The target is a nucleotidyltransferase domain-containing protein from Desulfobacterales. Its binding site centers on an exposed strand edge, flanked by helices and loops that present both hydrophobic and positively charged side chains.

Target sequence: MRQPINTKKLIEKIEKFANDISSEKGPFILFGLFQREKLINSWDLVICASWLKLHDFNVLKYIENKLRYYIEEDERLSIGRLVTISQDNPWISEVLAIPKNKKGITELRNSELFGHNMRQAFIIKSQ

The starting design is a 63-residue minibinder whose third strand pairs with that edge: LLKDLEKEILVDEENGTVYLLNISRNLTEEEDEEVDKIFKEIVEKLEKEKGKKFDPSFFTIEE

In silico complex, binder last:
Amino acid sequence: MRQPINTKKLIEKIEKFANDISSEKGPFILFGLFQREKLINSWDLVICASWLKLHDFNVLKYIENKLRYYIEEDERLSIGRLVTISQDNPWISEVLAIPKNKKGITELRNSELFGHNMRQAFIIKSQ
Amino acid sequence: LLKDLEKEILVDEENGTVYLLNISRNLTEEEDEEVDKIFKEIVEKLEKEKGKKFDPSFFTIEE
């Protein structure tokens, strides 16, 4: 019987990961965990940054490999997709227009984002 | 859909990882779910052919 993932713990680890990547590579425009309406116990990790070239596979591999040092194997399996979005994509402008808490992670529920209905979202970094 | 996805599979045998680079395709929700299923099937086929386990890694690129 598989134990459920502790979402609070996962978010804390992912925030630490985001901080370390940001210190190494540069700021994120958007970084967060997003759960499309039909997903159960699975997340999309969404990333947008000016330093991230979308078609540079070496950068994507770097992010993926580094992530495995911050979270457990079962936690990694709960992240079904790594999604990179161009900063020029209007979805980014849409998300950045949402009022956010400057001192913490922003939680959204039942929101329409990225062309999908989102059951839950945690915006960890945003400009 | 399957033929296009097979072109976007990358195998890193040294690290034991299979990558899918899913470039934005304006897929319906049903087609998007089918992509996940197809990728899983491709990984299983590769594991049989190579006789070893691979970790799947699904990247989506939205331009």

Structures and outcomes alike are computed predictions, with nothing measured in a lab.

What does Glu63Ile do at the binder's tail, where the glutamate hydrogen-bonds to target His55? The edit is computed to be unfavorable. The variant cannot be placed reliably on the target, perhaps because an isoleucine side chain cannot supply that hydrogen bond.

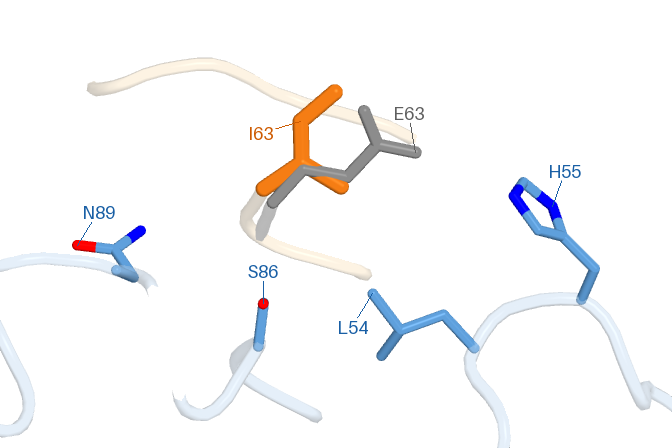
Glu63Ile is shown with target Leu54, His55, Ser86 and Asn89, with the old side chain in gray, the new in orange and target residues in blue. In every panel, a dashed line is a polar contact in that particular model; some don't hold up in repeat predictions, and the text doesn't count them.

Binder Glu29, in the first helix, forms a salt bridge with target Lys38, so how does Glu29Trp fare? It is computed to be unfavorable, and the binding geometry becomes uncertain. A bulky, neutral ring probably substitutes poorly for an acid beside a lysine.

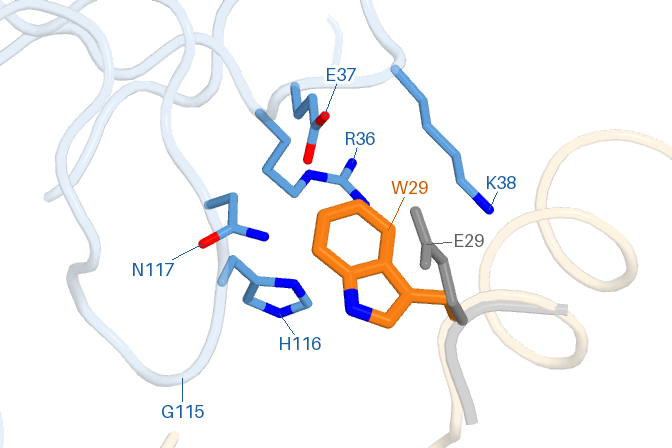
Glu29Trp is shown with target Arg36, Lys38 and His116.

What follows from Phe59Pro, which replaces a third-strand ring resting against target Phe57, Leu60, Glu64 and Leu82? This variant is computed to be strongly unfavorable, with no dependable arrangement of the two chains. Proline removes the aromatic ring and lacks a backbone NH, so it may disturb both the packing and the strand's shape.

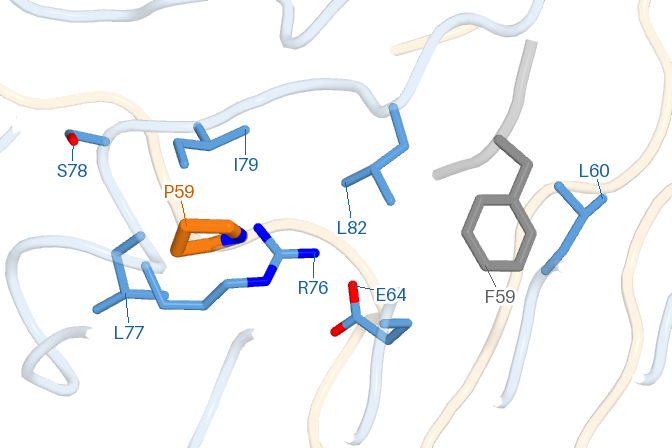
Phe59Pro is laid onto the earlier design's pose, with target Leu60, Glu64, Arg76 and Leu82 among the residues drawn.

How does Glu63Leu compare with the tail glutamate and its hydrogen bond to target His55? Leucine is computed to be unfavorable, and its contacts cannot be assigned with confidence. Together with isoleucine, it suggests that this position prefers a polar partner for the histidine.

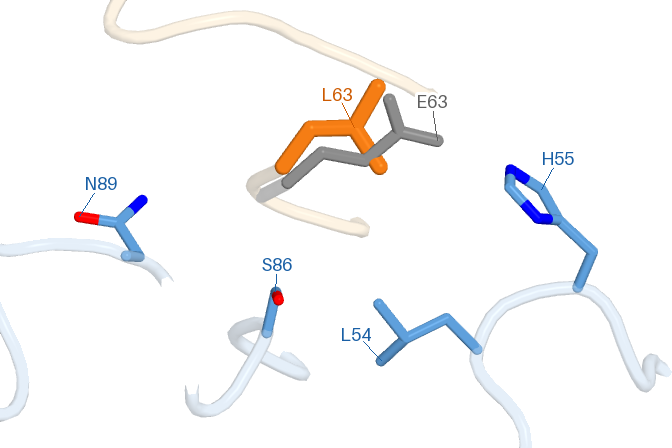
Glu63Leu is shown with target Leu54, His55, Ser86 and Asn89.

What happens when Phe59Lys replaces the ring that touches target Phe57, Leu60, Glu64 and Leu82? The change is computed to be unfavorable and leaves the binder's placement unresolved. Lysine could in principle pair with target Glu64, but the hydrophobic neighbors likely suit a ring better than a charge.

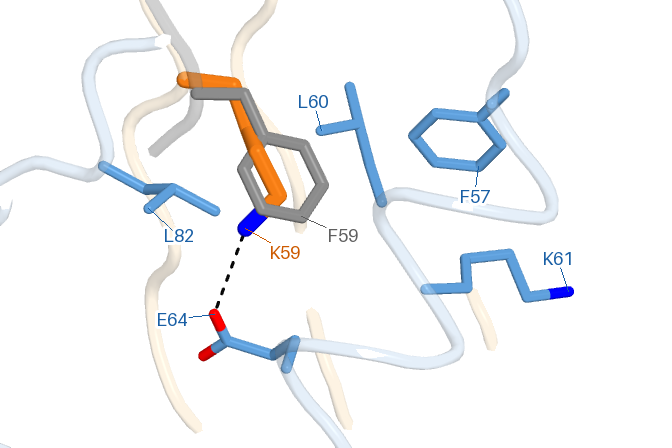
Phe59Lys is shown with target Phe57, Leu60, Lys61, Glu64 and Leu82.

Farther along the third strand, binder Ile61 leans on target Leu54, so what is the effect of Ile61Asp? It is computed to be unfavorable, and no trustworthy complex emerges. A short, charged side chain presumably cannot replace the hydrophobic contact with leucine.

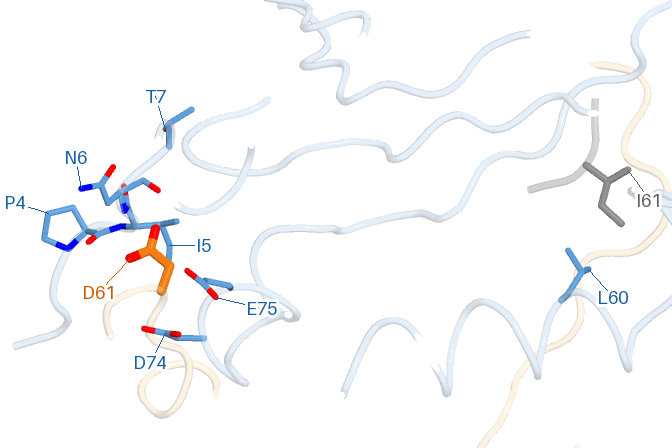
Ile61Asp is laid onto the earlier design's pose, with target Pro4, Ile5, Leu60, Asp74 and Glu75 among the residues drawn.

What does Asp32Leu do in the first helix, where the aspartate forms salt bridges with target Arg36 and Arg81 and a backbone hydrogen bond to the latter? The edit is computed to be favorable and is carried forward. Leucine lies against both arginines, whose long side chains offer packing surface as well as charge. Binder Glu29 gains packing and a salt bridge with target Arg36, plus a hydrogen bond to target His116. These gains may outweigh the loss of binder Leu21's contact with target Phe57 and binder Asp36's salt bridge to target Arg81.

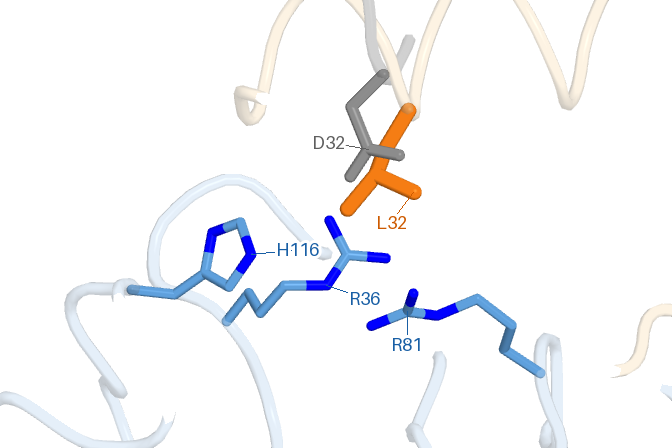
Asp32Leu is shown with target Arg36, Arg81 and His116.

With binder Leu32 in place, how does Tyr19Glu fare on the second strand, where tyrosine rests on target Phe57 and Lys61? Against the best design so far, it is computed to be strongly unfavorable. The variant has no reliable docked position, which suggests that possible attraction to the lysine cannot make up for the missing ring.

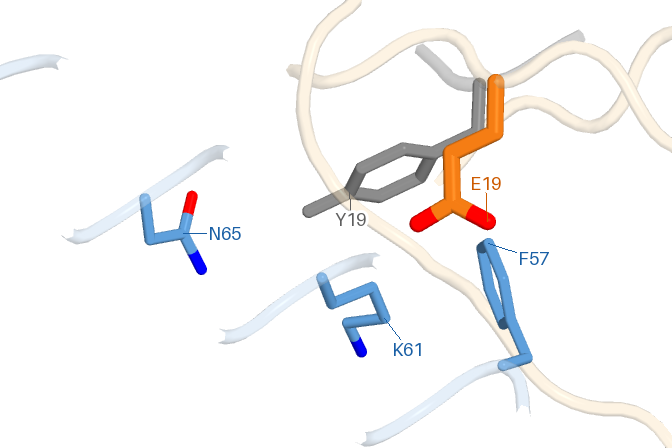
Tyr19Glu is laid onto the earlier design's pose, with target Phe57, Lys61 and Asn65.

What about Thr60Val, at a residue that hydrogen-bonds to target Arg81, touches target Arg81 and Val83, and pairs its backbone with target Leu82 and Thr84? Valine is computed to be unfavorable. It keeps the packing and backbone pairing but loses the hydrogen bond to the arginine. Elsewhere, binder Glu29 gains packing against target His116, and binder Glu30 loses a salt bridge to target Lys38. Since valine closely matches threonine in shape, the missing hydroxyl is a likely cause.

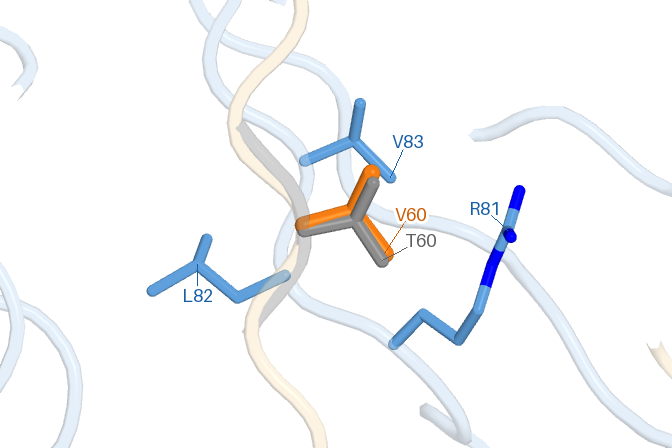
Thr60Val is shown with target Arg81, Leu82 and Val83.

Binder Phe59 now touches target Phe57, Leu60, Lys61, Glu64 and Leu82, so what does Phe59Glu bring? The result is computed to be strongly unfavorable, with the interface too uncertain to describe. An acid would likely sit poorly among these hydrophobic residues and may also repel target Glu64.

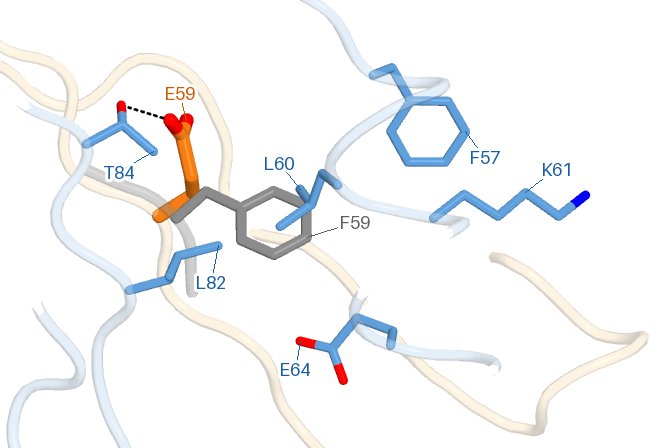
Phe59Glu is shown with target Phe57, Leu60, Lys61, Glu64, Leu82 and Thr84.

How does the design respond when Tyr19Gln puts a neutral amide in place of the ring on target Phe57 and Lys61? This edit is computed to be unfavorable. Glutamine still reaches the lysine, but both it and binder Leu10 are out of contact with target Phe57. Both replacements at this position point to a role for aromatic packing.

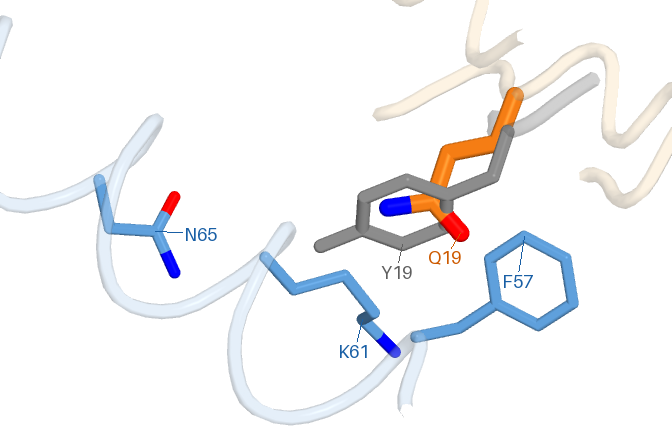
Tyr19Gln is shown with target Phe57, Lys61 and Asn65.

What comes of Asp55Lys, a charge reversal at a third-strand residue that touches target Arg68 and forms a salt bridge with it? It is computed to be strongly favorable, making Asp32Leu + Asp55Lys the best design so far. Lysine still lies against the arginine, now with like charges close together, so the local contact does not explain the gain. Elsewhere, binder Tyr19, Leu21 and Glu29 gain packing against target Glu64, Leu60 and His116, respectively. Binder Phe59 loses contact with target Phe57 and Glu64, and binder Thr60 with target Val83. The benefit may come from this wider resettling of the interface.

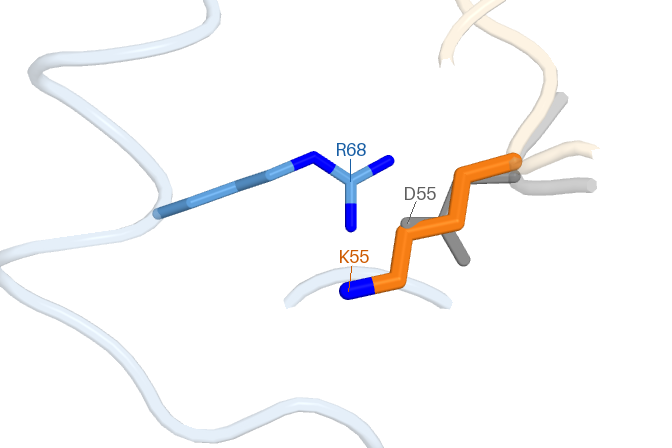
Asp55Lys is shown with target Arg68.

Binder Phe58 now meets the target only through backbone pairing with target Leu82, so how does Phe58Ser fare? Serine is computed to be unfavorable, although the pairing survives. Binder Tyr19 and Ser57 gain hydrogen bonds to target Asn65 and Arg76, respectively, and binder Phe59 regains target Glu64, while binder Leu21 parts from target Leu60. The ring may support the binder's own fold, though the contacts do not establish this.

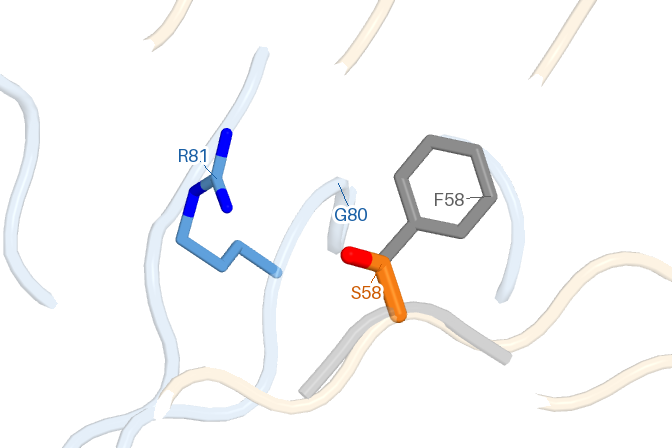
Phe58Ser is shown with target Gly80 and Arg81.

What is the effect of Leu27Ile, at a loop residue whose backbone hydrogen-bonds to target His116? The swap is computed to be favorable and joins the best design so far. The backbone bond remains, binder Glu33 gains a salt bridge to target Lys38, and binder Thr60 again touches target Val83. Packing against target His55 passes from binder Ile61 to binder Glu63. Isoleucine branches closer to the backbone and may act indirectly by adjusting the loop.

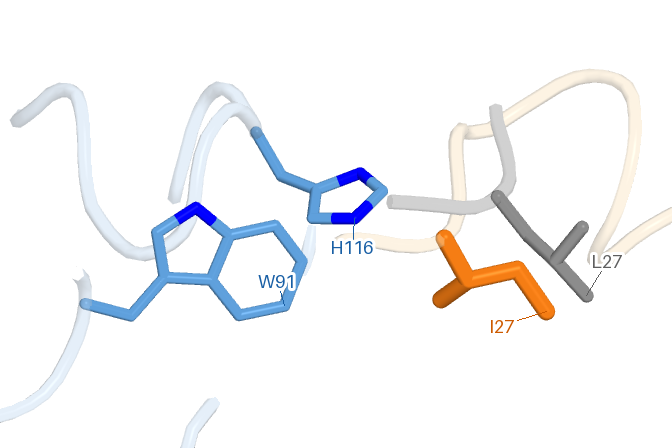
Leu27Ile is shown with target Trp91 and His116.

How does Glu62Val fare where the glutamate pairs its backbone with target Thr84 and Ser86 and lies against target Ile85 and Trp91? It is computed to be unfavorable. Valine retains all those partners, but packing is lost between binder Asn26 and target Trp91, and between binder Glu63 and target His55. Its own contacts leave the result unexplained, though a shorter, branched side chain may shift its neighbors.

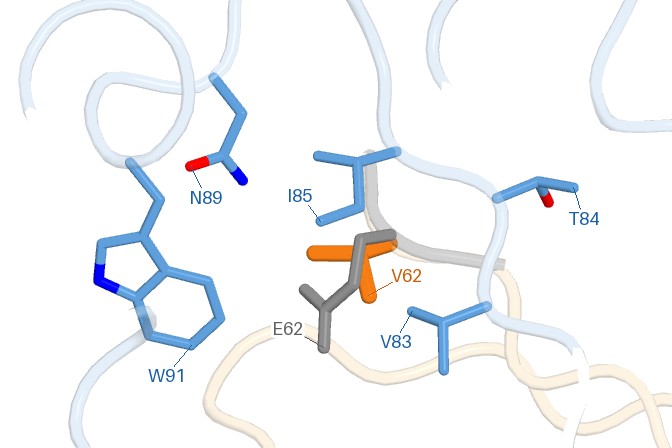
Glu62Val is shown with target Val83, Thr84, Ile85, Asn89 and Trp91.

What does Thr60Asn do, given that threonine hydrogen-bonds to target Arg81, touches target Val83 and pairs with the backbone of target Leu82 and Thr84? Asparagine is computed to be unfavorable. It preserves these contacts and adds packing against the arginine, while binder Asp12 gains packing against target Lys61 and binder Pro56 a backbone hydrogen bond to target Arg68. However, binder Asn26 and Glu63 lose their packing against target Trp91 and His55, respectively. Taken with valine, this suggests that the position needs both threonine's hydroxyl and its strand-favoring branched shape.

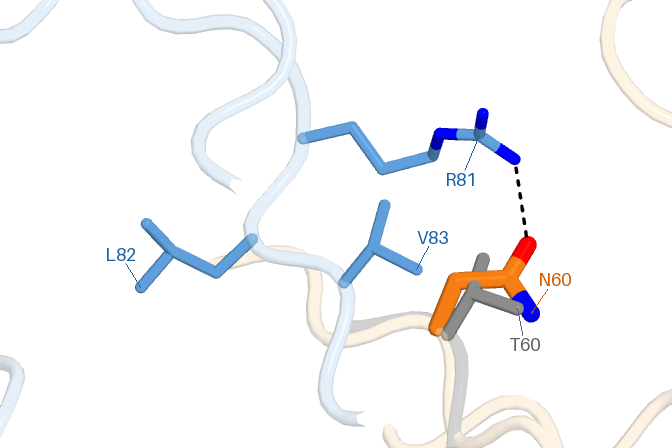
Thr60Asn is shown with target Arg81, Leu82 and Val83.

In the best design so far, binder Asp36 in the first helix again forms a salt bridge with target Arg81, so what follows from Asp36Gln? The variant is computed to be unfavorable. Glutamine hydrogen-bonds to the backbone of target Gly80 instead. Binder Asp12, Asn15 and Pro56 gain contacts with target Lys61, Asn65 and Arg68, respectively, while binder Asn26, Ile27 and Leu32 lose theirs with target Trp91, His116 and Arg36. The salt bridge may help hold the helix and its preceding loop against the target.

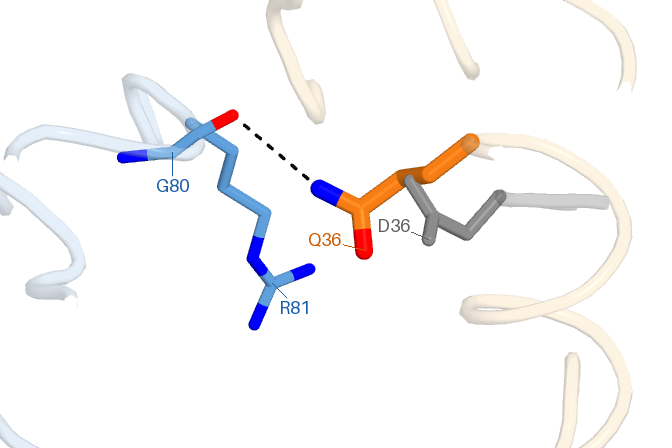
Asp36Gln is shown with target Gly80 and Arg81.

The best design overall carries Leu27Ile + Asp32Leu + Asp55Lys. It is computed to be strongly favorable relative to the start, and its interface is predicted with confidence.

Final sequence: LLKDLEKEILVDEENGTVYLLNISRNITEEELEEVDKIFKEIVEKLEKEKGKKFKPSFFTIEE

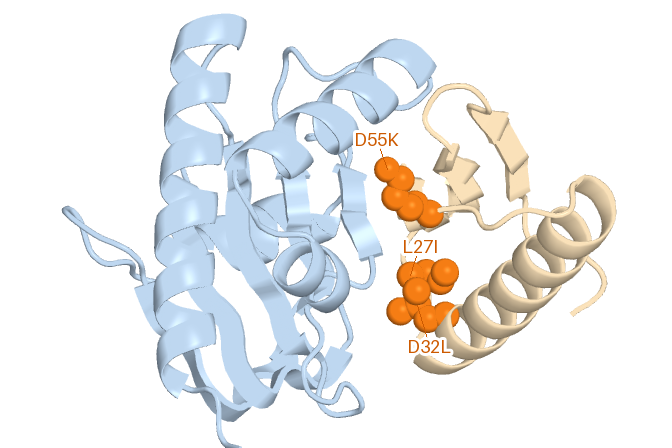
The whole final complex is shown with the target in pale blue, the binder in pale orange and the side chains that differ from the start as orange spheres.

The predictions favor a binder whose strand pairs, through positions 58, 60 and 62, with the backbone of target Leu82, Thr84 and Ser86. Side chains matter even where that pairing survives, with binder Phe58, Thr60 and Glu62 each preferred over the replacements tried. Beside the strand, they favor aromatic or hydrophobic groups: binder Phe59 against target Leu60 and Leu82, binder Tyr19 against target Phe57 and Lys61, and binder Ile61 against target Leu54.

Facing target Arg36, Lys38 and Arg81, the favored helix combines acids at binder positions 29, 33 and 36 with a leucine at 32 that touches both arginines. Isoleucine is preferred at binder position 27, and a polar Glu63 suits target His55. Lysine is preferred over aspartate at binder position 55 despite nearby target Arg68, so charge matching alone is an incomplete guide. The predictions argue against charge or proline at binder position 59, an acid at 61, removing the rings at 19 or 58, hydrophobic replacements at 29, 62 or 63, and a neutral amide in place of the acid at 36.